Scientist: What is the target, and where does the binder sit on it?

Colleague: It is a gammaproteobacterial protein containing the ligand binding domain of the AsnC/Lrp transcription regulators. The site combines a beta strand, whose backbone is available for pairing, with the face of a neighbouring helix.

Scientist: Here is the target sequence: MALLDGTKLNCGVTVFVSIRTNQHTAAWLKKFASVVTDFPEVVEFYRMSGETDYLLRVVVPDIAAYDNFYQRLIEAVDLSDVSSSFAMEQIKYTTSLPLNYA

And here is the starting design, a minibinder of 78 residues: GESLRELFERRMAEVDRLRREGRIRTPFQFASAAARILFDLAEEAGRPVTLVFTIRLSSTFDDVRREFARLFERELGQ

Co-folded model of the target and the binder:
């Protein structure tokens, strides 16, 4: 049995994807929105005001899975500036207490 | 024995070797390996860590390496 910290319900990685584009047509947005909503990894999608045009919240099991999603995203839509911001936390894990359950 | 900094440097050098051999081909794959190193070292030190970092479309492997060196110093480099 693999040691997994499933007790926190934070078993995956959340990535905030900030997107800027130089394409501001309704046709581009319609295509972009269609593509993004078809990705099951994308759990939130916002149009922003200010320096960032769009914000995605992406949930994946690990960074390697994010790499796969990222490659599919940039292949599907022509994006000029993409920033992926990761927040990862290790819950204190100093012993194999879960393995010692009777 | 080996300090946490020496251990970090040695393990990061192994990751860079894998990159040069073509076994790590993207900045995200590099970051995945580097994050595992920091979490493993944090466990050895008995110190919880939170890793927050950003990878841009333009990020190089050197950019990611420098970011994780900075994270090491902030979280474990006392």
């Amino acid at each position: 049995m693999a040691l997994l910290d499933g007790t926190k319900l934070n078993c995956g990685v959340t990535v905030f994807v900030s997107i800027r584009t130089n394409q501001h047509t309704a046709a581009w947005l319609k295509k972009f929105a269609s593509v993004v909503t078809d990705f099951p990894e994308v759990v939130e999608f916002y149009r922003m005001s200010g320096e960032t045009d769009y914000l995605l919240r992406v949930v994946v099991p690990d960074i390697a899975a994010y790499d796969n999603f990222y490659q599919r995203l940039i292949e599907a839509v022509d994006l000029s500036d993409v920033s992926s911001s990761f927040a990862m936390e290790q819950i204190k894990y100093t012993t194999s207490l879960p393995l010692n359950y009777a | 024995g080996e300090s946490l900094r020496e251990l970090f440097e040695r393990r990061m050098a192994e990751v860079d070797r894998l990159r040069r051999e073509g076994r790590i081909r993207t900045p995200f794959q590099f970051a995945s390996a580097a994050a595992r190193i920091l979490f493993d070292l944090a466990e050895e030190a008995g110190r919880p860590v939170t890793l927050v970092f950003t990878i841009r479309l333009s990020s190089t492997f050197d950019d990611v390496r420098r970011e994780f060196a900075r994270l090491f110093e902030r979280e474990l480099g006392q």

How do they meet?

Colleague: The structures, and whether each substitution helps or harms binding, are computed predictions with no measurement to confirm them. The binder's first strand and the adjoining loop pair with the target's backbone from V82 to Q90. From the binder's second helix, F28, S32 and F39 reach the target's helix and strand.

Scientist: Taking that as the working design, what do F53Y and L57K do in the first step?

Colleague: They are predicted to be damaging. The binder's strand residue F53 originally rests against target F86 and M88, and its loop residue L57 against target Y70. Adding a hydroxyl and a charge may disfavor these hydrophobic contacts, but the variant has no reliable placement on the target, so its new contacts are unknown.

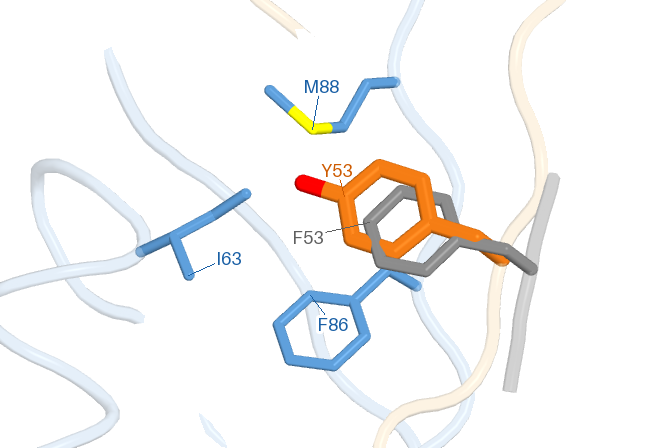
F53Y overlaid on the earlier pose near target I63, F86 and M88, with the old side chain gray, the new one orange and target residues blue. The close-ups each come from a single predicted structure, whose polar contacts are dashed; some don't hold up in repeat predictions, and the text doesn't count them.

Scientist: What about F39S with F53I?

Colleague: That pair is predicted to be severely damaging. Binder F39 normally lies across target M88, E89 and Q90. Serine gives up most of that surface while isoleucine removes the ring beside target F86, which may be why no convincing complex emerges.

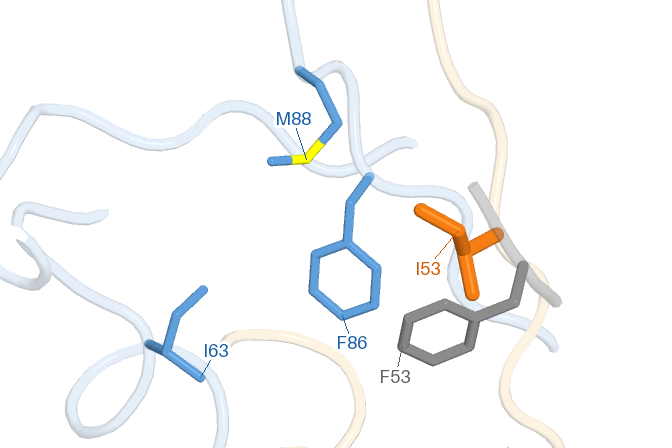
F53I beside target I63, F86 and M88.

Scientist: And F28Y with V49Y?

Colleague: The prediction is strongly damaging. Binder F28 nestles among target Y66, D67, Y70, S84 and F86, where an extra hydroxyl may fit poorly. Binder V49 pairs through its backbone with target Q90, and tyrosine adds considerable bulk there. The variant's position is uncertain, and either substitution could be responsible.

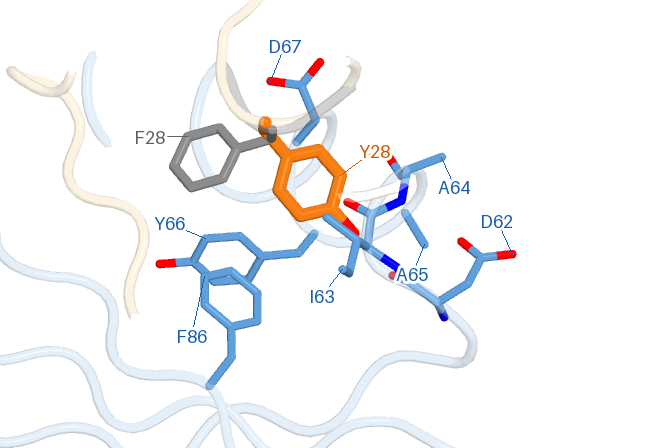
F28Y overlaid on the earlier pose near target I63, Y66, D67 and F86.

Scientist: How do E43A and F53L fare?

Colleague: They are predicted to be very damaging, with no dependable binding mode. The binder's helix residue E43 only grazes target Q90, so suspicion falls more on F53L. Leucine remains hydrophobic, but may not replace a flat ring against target F86 and M88.

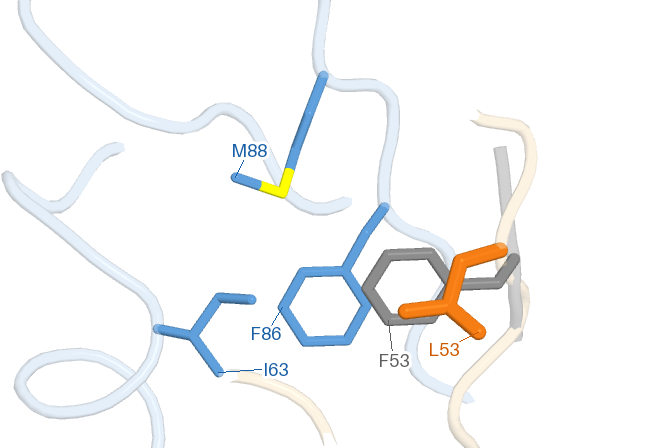
F53L overlaid on the earlier pose beside target I63, F86 and M88.

Scientist: What happens with L51I and R56G?

Colleague: This step is predicted to be highly damaging. In the binder's strand, L51 pairs with the backbone of target M88, and R56 brushes target V82 and S83. Flexible glycine could loosen the strand, and isoleucine's branching could alter its packing, though no trustworthy complex is available to show either.

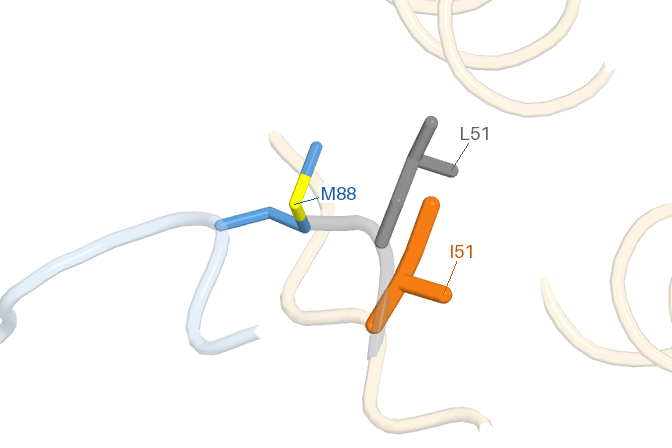
L51I next to target M88.

Scientist: What do S32E and L57M do?

Colleague: Together they are predicted to be strongly advantageous, and both enter the working design. On the binder's helix, S32 touches target I63, while the longer E32 reaches A64 too, despite lying near the like charge of target D62. Binder M57 keeps the backbone hydrogen bond to target V82 and trades leucine's contact with target Y70 for packing against D81 and V82. Flexible methionine may suit the end of the paired strands, but neither substitution can be credited alone.

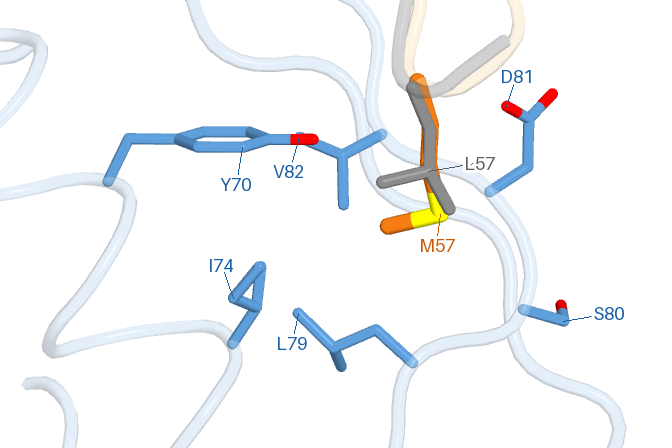
L57M among target Y70, D81 and V82.

Scientist: From that design, what about A31F and F53L?

Colleague: They are predicted to be severely damaging, and the binder cannot be placed with confidence. Its helix residue A31 sits just within reach of target I63, so phenylalanine may crowd that space. Meanwhile, leucine again removes the ring that meets target F86 and M88.

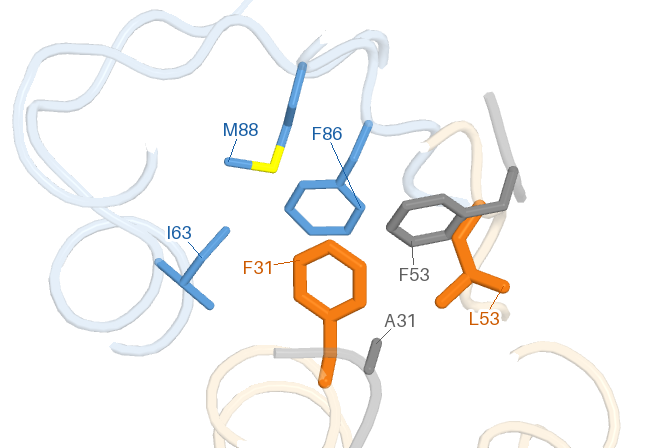
F53L and A31F near target I63, F86 and M88.

Scientist: And E43D with V52L?

Colleague: These are predicted to be tolerated, with essentially no change, and neither is kept. Binder D43 skims target Q90 just as glutamate does. On the binder's strand, V52 has only a glancing contact with target F86, whereas L52 packs against A87, without any evident net gain.

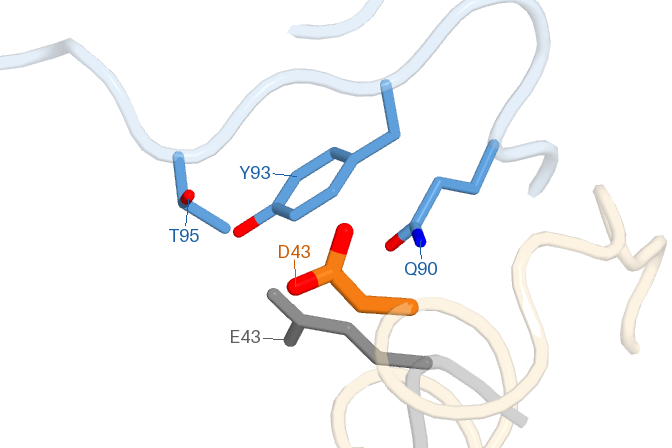
E43D near target Q90, Y93 and T95.

Scientist: What comes of V49I and M57R?

Colleague: The pair is predicted to be damaging. Binder R57 keeps the backbone bond to target V82 and adds a hydrogen bond to the backbone of target L79, but loses methionine's packing against D81 and V82. Binder I49 gains a backbone bond to target Q90, and binder T54 gains packing against target S85. The lost packing, or the cost of drawing a charge out of water, may outweigh those additions.

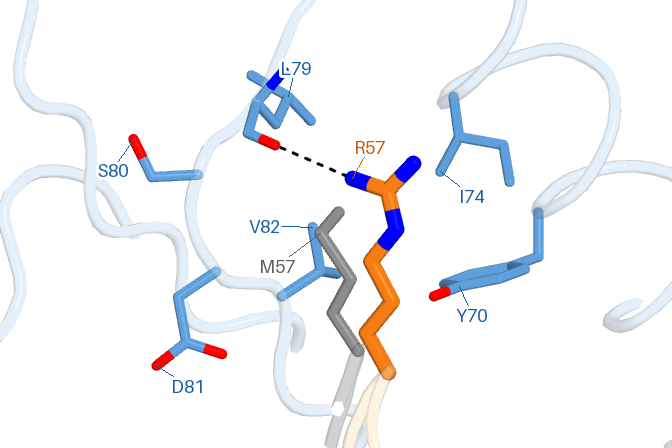
M57R near target L79, D81 and V82.

Scientist: How about E32V and P48H?

Colleague: That step is predicted to be very damaging, leaving the bound arrangement unresolved. Short, branched valine is less suited to a helix than glutamate and may lose its reach to target I63 and A64. The binder's P48 has no lasting target contact, but replacing proline could reshape its loop.

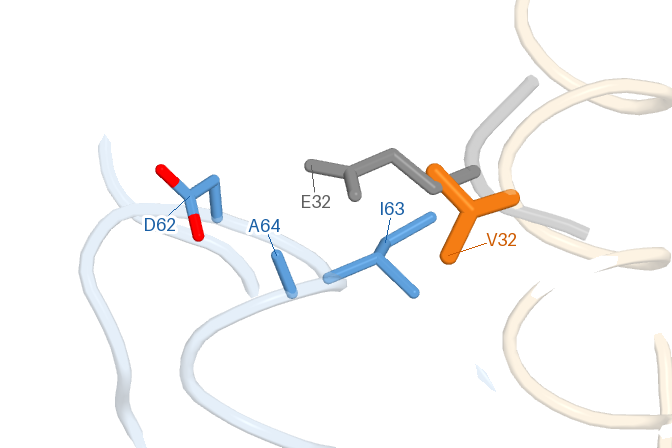
E32V beside target D62, I63 and A64.

Scientist: What if E32Y comes with T50M?

Colleague: A strongly damaging effect is predicted, again without a credible complex. Tyrosine removes the like charge near target D62 but may be too bulky against I63 and A64. The binder's strand residue T50 only brushes target M88 and E89, so the contacts say little about methionine's part.

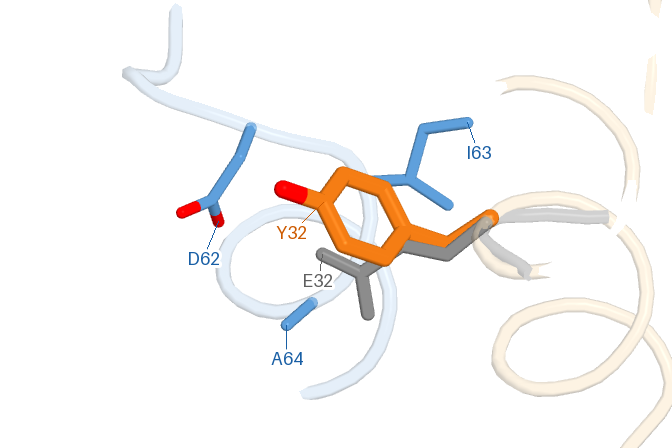
E32Y overlaid on the earlier pose beside target D62, I63 and A64.

Scientist: And Q29K with T54Y?

Colleague: They are predicted to be highly damaging. The binder's helix residue Q29 lightly touches target D67, so lysine might seem a natural partner for that acid. However, binder T54 hydrogen bonds to target S85, and tyrosine carries its hydroxyl much farther out. That bond is plausibly lost, although the variant's geometry is too uncertain to tell.

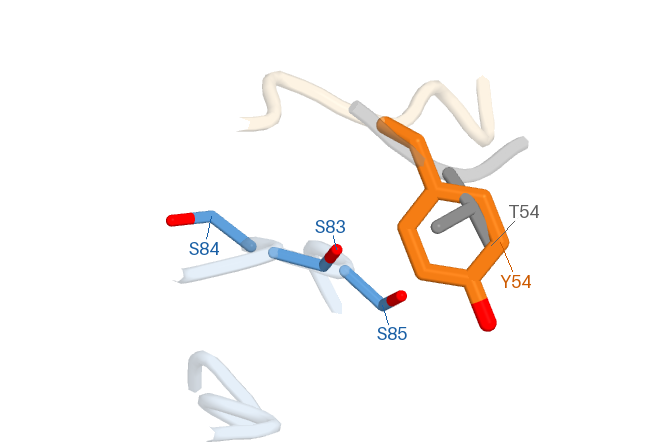
T54Y alongside target S83, S84 and S85.

Scientist: What do T26V and F28T give?

Colleague: The prediction is severely damaging, with no settled placement. The binder's loop residue T26 touches and hydrogen bonds to target D67, and valine has a similar shape but lacks the hydroxyl. Threonine at binder position 28 is probably too small to span target Y66, Y70 and F86.

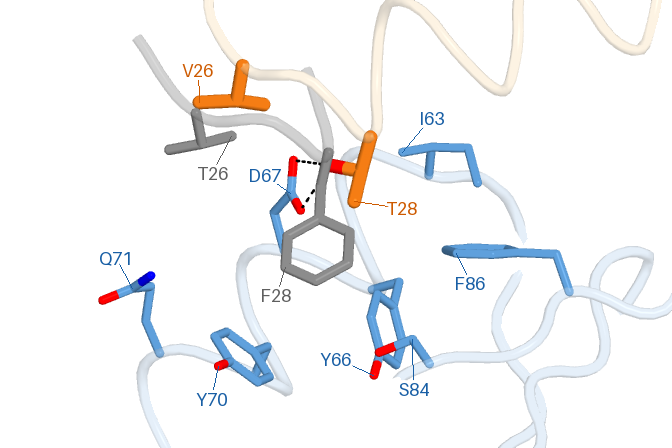
F28T and T26V near target Y66, D67, Y70 and F86.

Scientist: How do E32I and F53Y compare with the working design?

Colleague: They are predicted to be strongly damaging. Isoleucine puts a branched side chain on the helix facing target I63 and A64, and tyrosine brings a polar group toward target F86 and M88. Either might spoil the fit, but the new contacts cannot be read reliably.

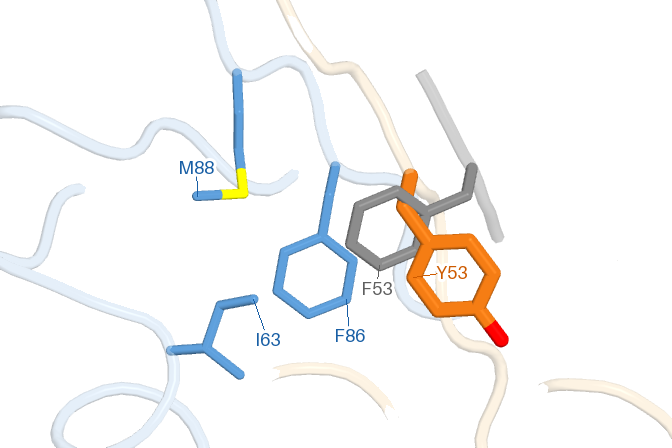
F53Y overlaid on the earlier pose near target I63, F86 and M88.

Scientist: What about V49L and T50R?

Colleague: This pair is predicted to be tolerated, leaving things about level, and is not carried forward. Both original strand residues touch the target only lightly. Binder L49 now makes a backbone bond to target Q90, and R50 lies against target E89. Even with opposite charges side by side, the added contacts bring no clear benefit.

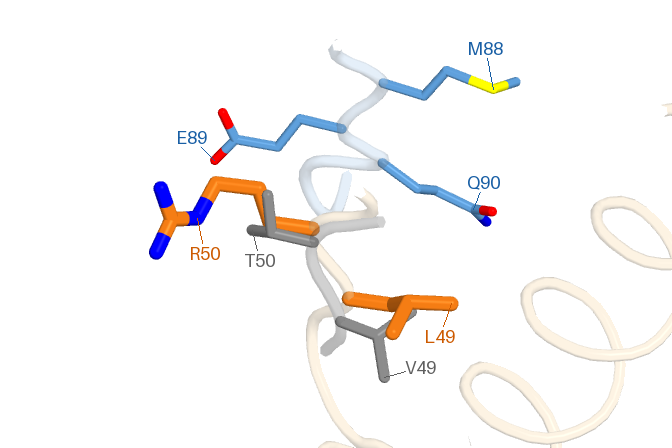
V49L and T50R beside target M88, E89 and Q90.

Scientist: And F39Y with V49I?

Colleague: These are predicted to be damaging. Binder F39 covers target M88, E89 and Q90, with a backbone hydrogen bond to Q90, whereas Y39 merely grazes M88. Binder I49 loses valine's light contacts. Elsewhere, binder T50 gains a hydrogen bond to target E89, and M57 shifts its packing from target D81 to L79. The lost ring packing is a plausible cause, though V49I could contribute.

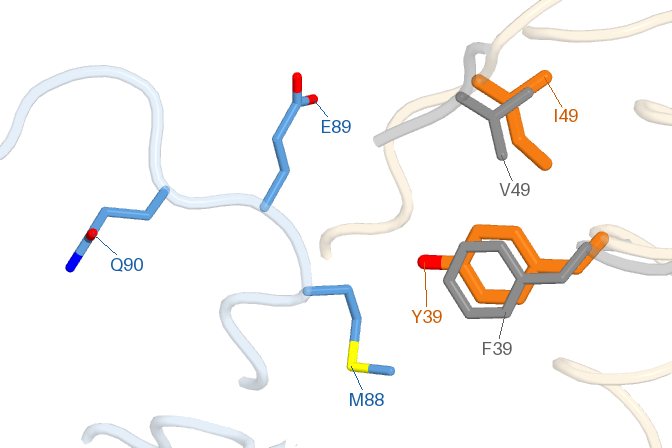
F39Y and V49I near target M88, E89 and Q90.

Scientist: What happens with A35T and P48S?

Colleague: They are predicted to be advantageous, and both join the working design. On the binder's helix, A35 scarcely reaches target I63, while the larger T35 packs against target M88. In the loop, S48 makes light contact with target Q90 and K92, where proline makes nothing steady. Binder V52 also gains packing against target A87, while I55 loses it against target F86. Threonine may fill a small gap and serine may relax the loop, but their effects cannot be separated.

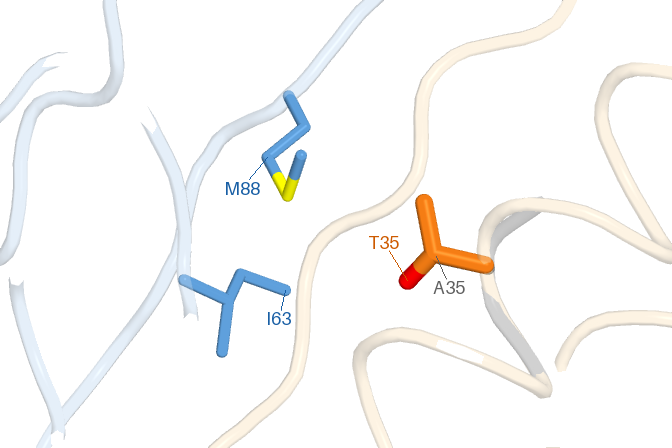
A35T with target I63 and M88.

Scientist: From there, what do F28L and F53Y do?

Colleague: The step is predicted to be very damaging and yields no dependable complex. Both binder phenylalanines touch target F86, so shrinking one and making the other more polar could disrupt a shared aromatic cluster.

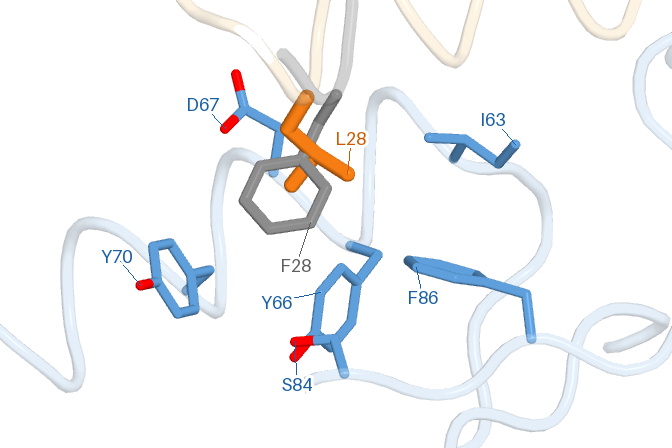
F28L among target Y66, D67, Y70, S84 and F86.

Scientist: And F28M with V52Y?

Colleague: They are predicted to be severely damaging, with the binder's position left in doubt. Methionine is hydrophobic but lacks the flat face that binder F28 presents to target Y66, Y70 and F86. Tyrosine may also be too large where binder V52 meets target A87.

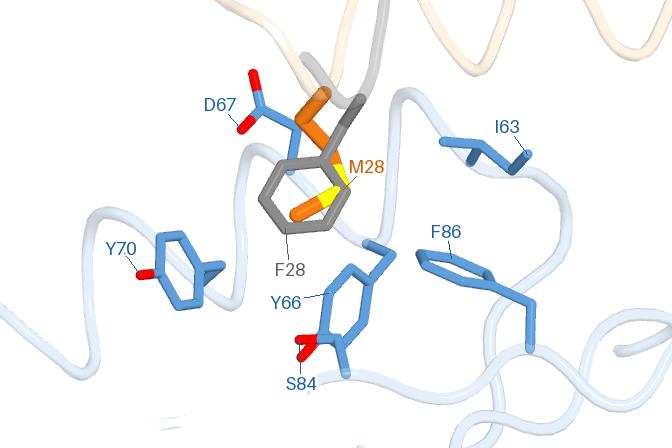
F28M among target Y66, D67, Y70, S84 and F86.

Scientist: Which design is best overall?

Colleague: The one carrying S32E, A35T, P48S and L57M. It is predicted to be far better than the start, and its interface is modelled with confidence.

Its sequence is: GESLRELFERRMAEVDRLRREGRIRTPFQFAEAATRILFDLAEEAGRSVTLVFTIRMSSTFDDVRREFARLFERELGQ

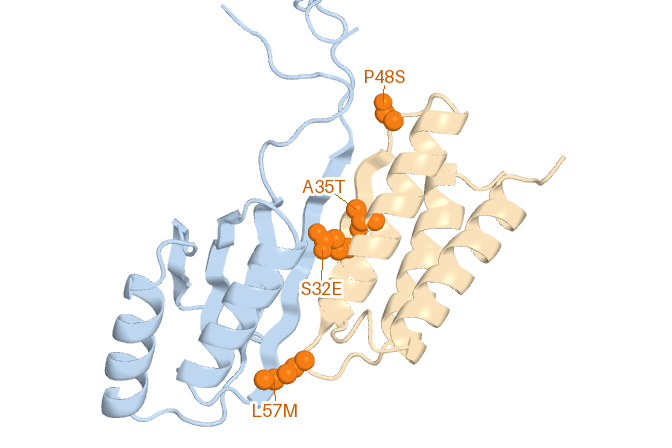
The whole final complex, with the target pale blue, the binder pale orange and side chains that differ from the start as orange spheres.

Scientist: So what does this target want from a binder?

Colleague: The predictions favor a paired strand backed by hydrophobic packing. Binder V49, L51, F53, I55 and M57 make backbone bonds to target Q90, M88, F86, S84 and V82, respectively. Phenylalanine is favored at binder positions 28 and 53, around target F86, and at 39, over target M88 to Q90. Threonines at binder positions 26 and 54 supply compact hydroxyl partners for target D67 and S85.

Around that core, the predictions favor the binder's long, flexible E32 and M57 together, and its small T35 and S48 together. Binder positions 43, 49, 50 and 52 accept some substitutions without gain. Because every step changes a pair of residues, preferences at single positions remain inferences. With that caution, the predictions argue against shrinking those phenylalanines or adding hydroxyls to them, and against valine, isoleucine or tyrosine at binder position 32, glycine at 56, or a positive charge at 57.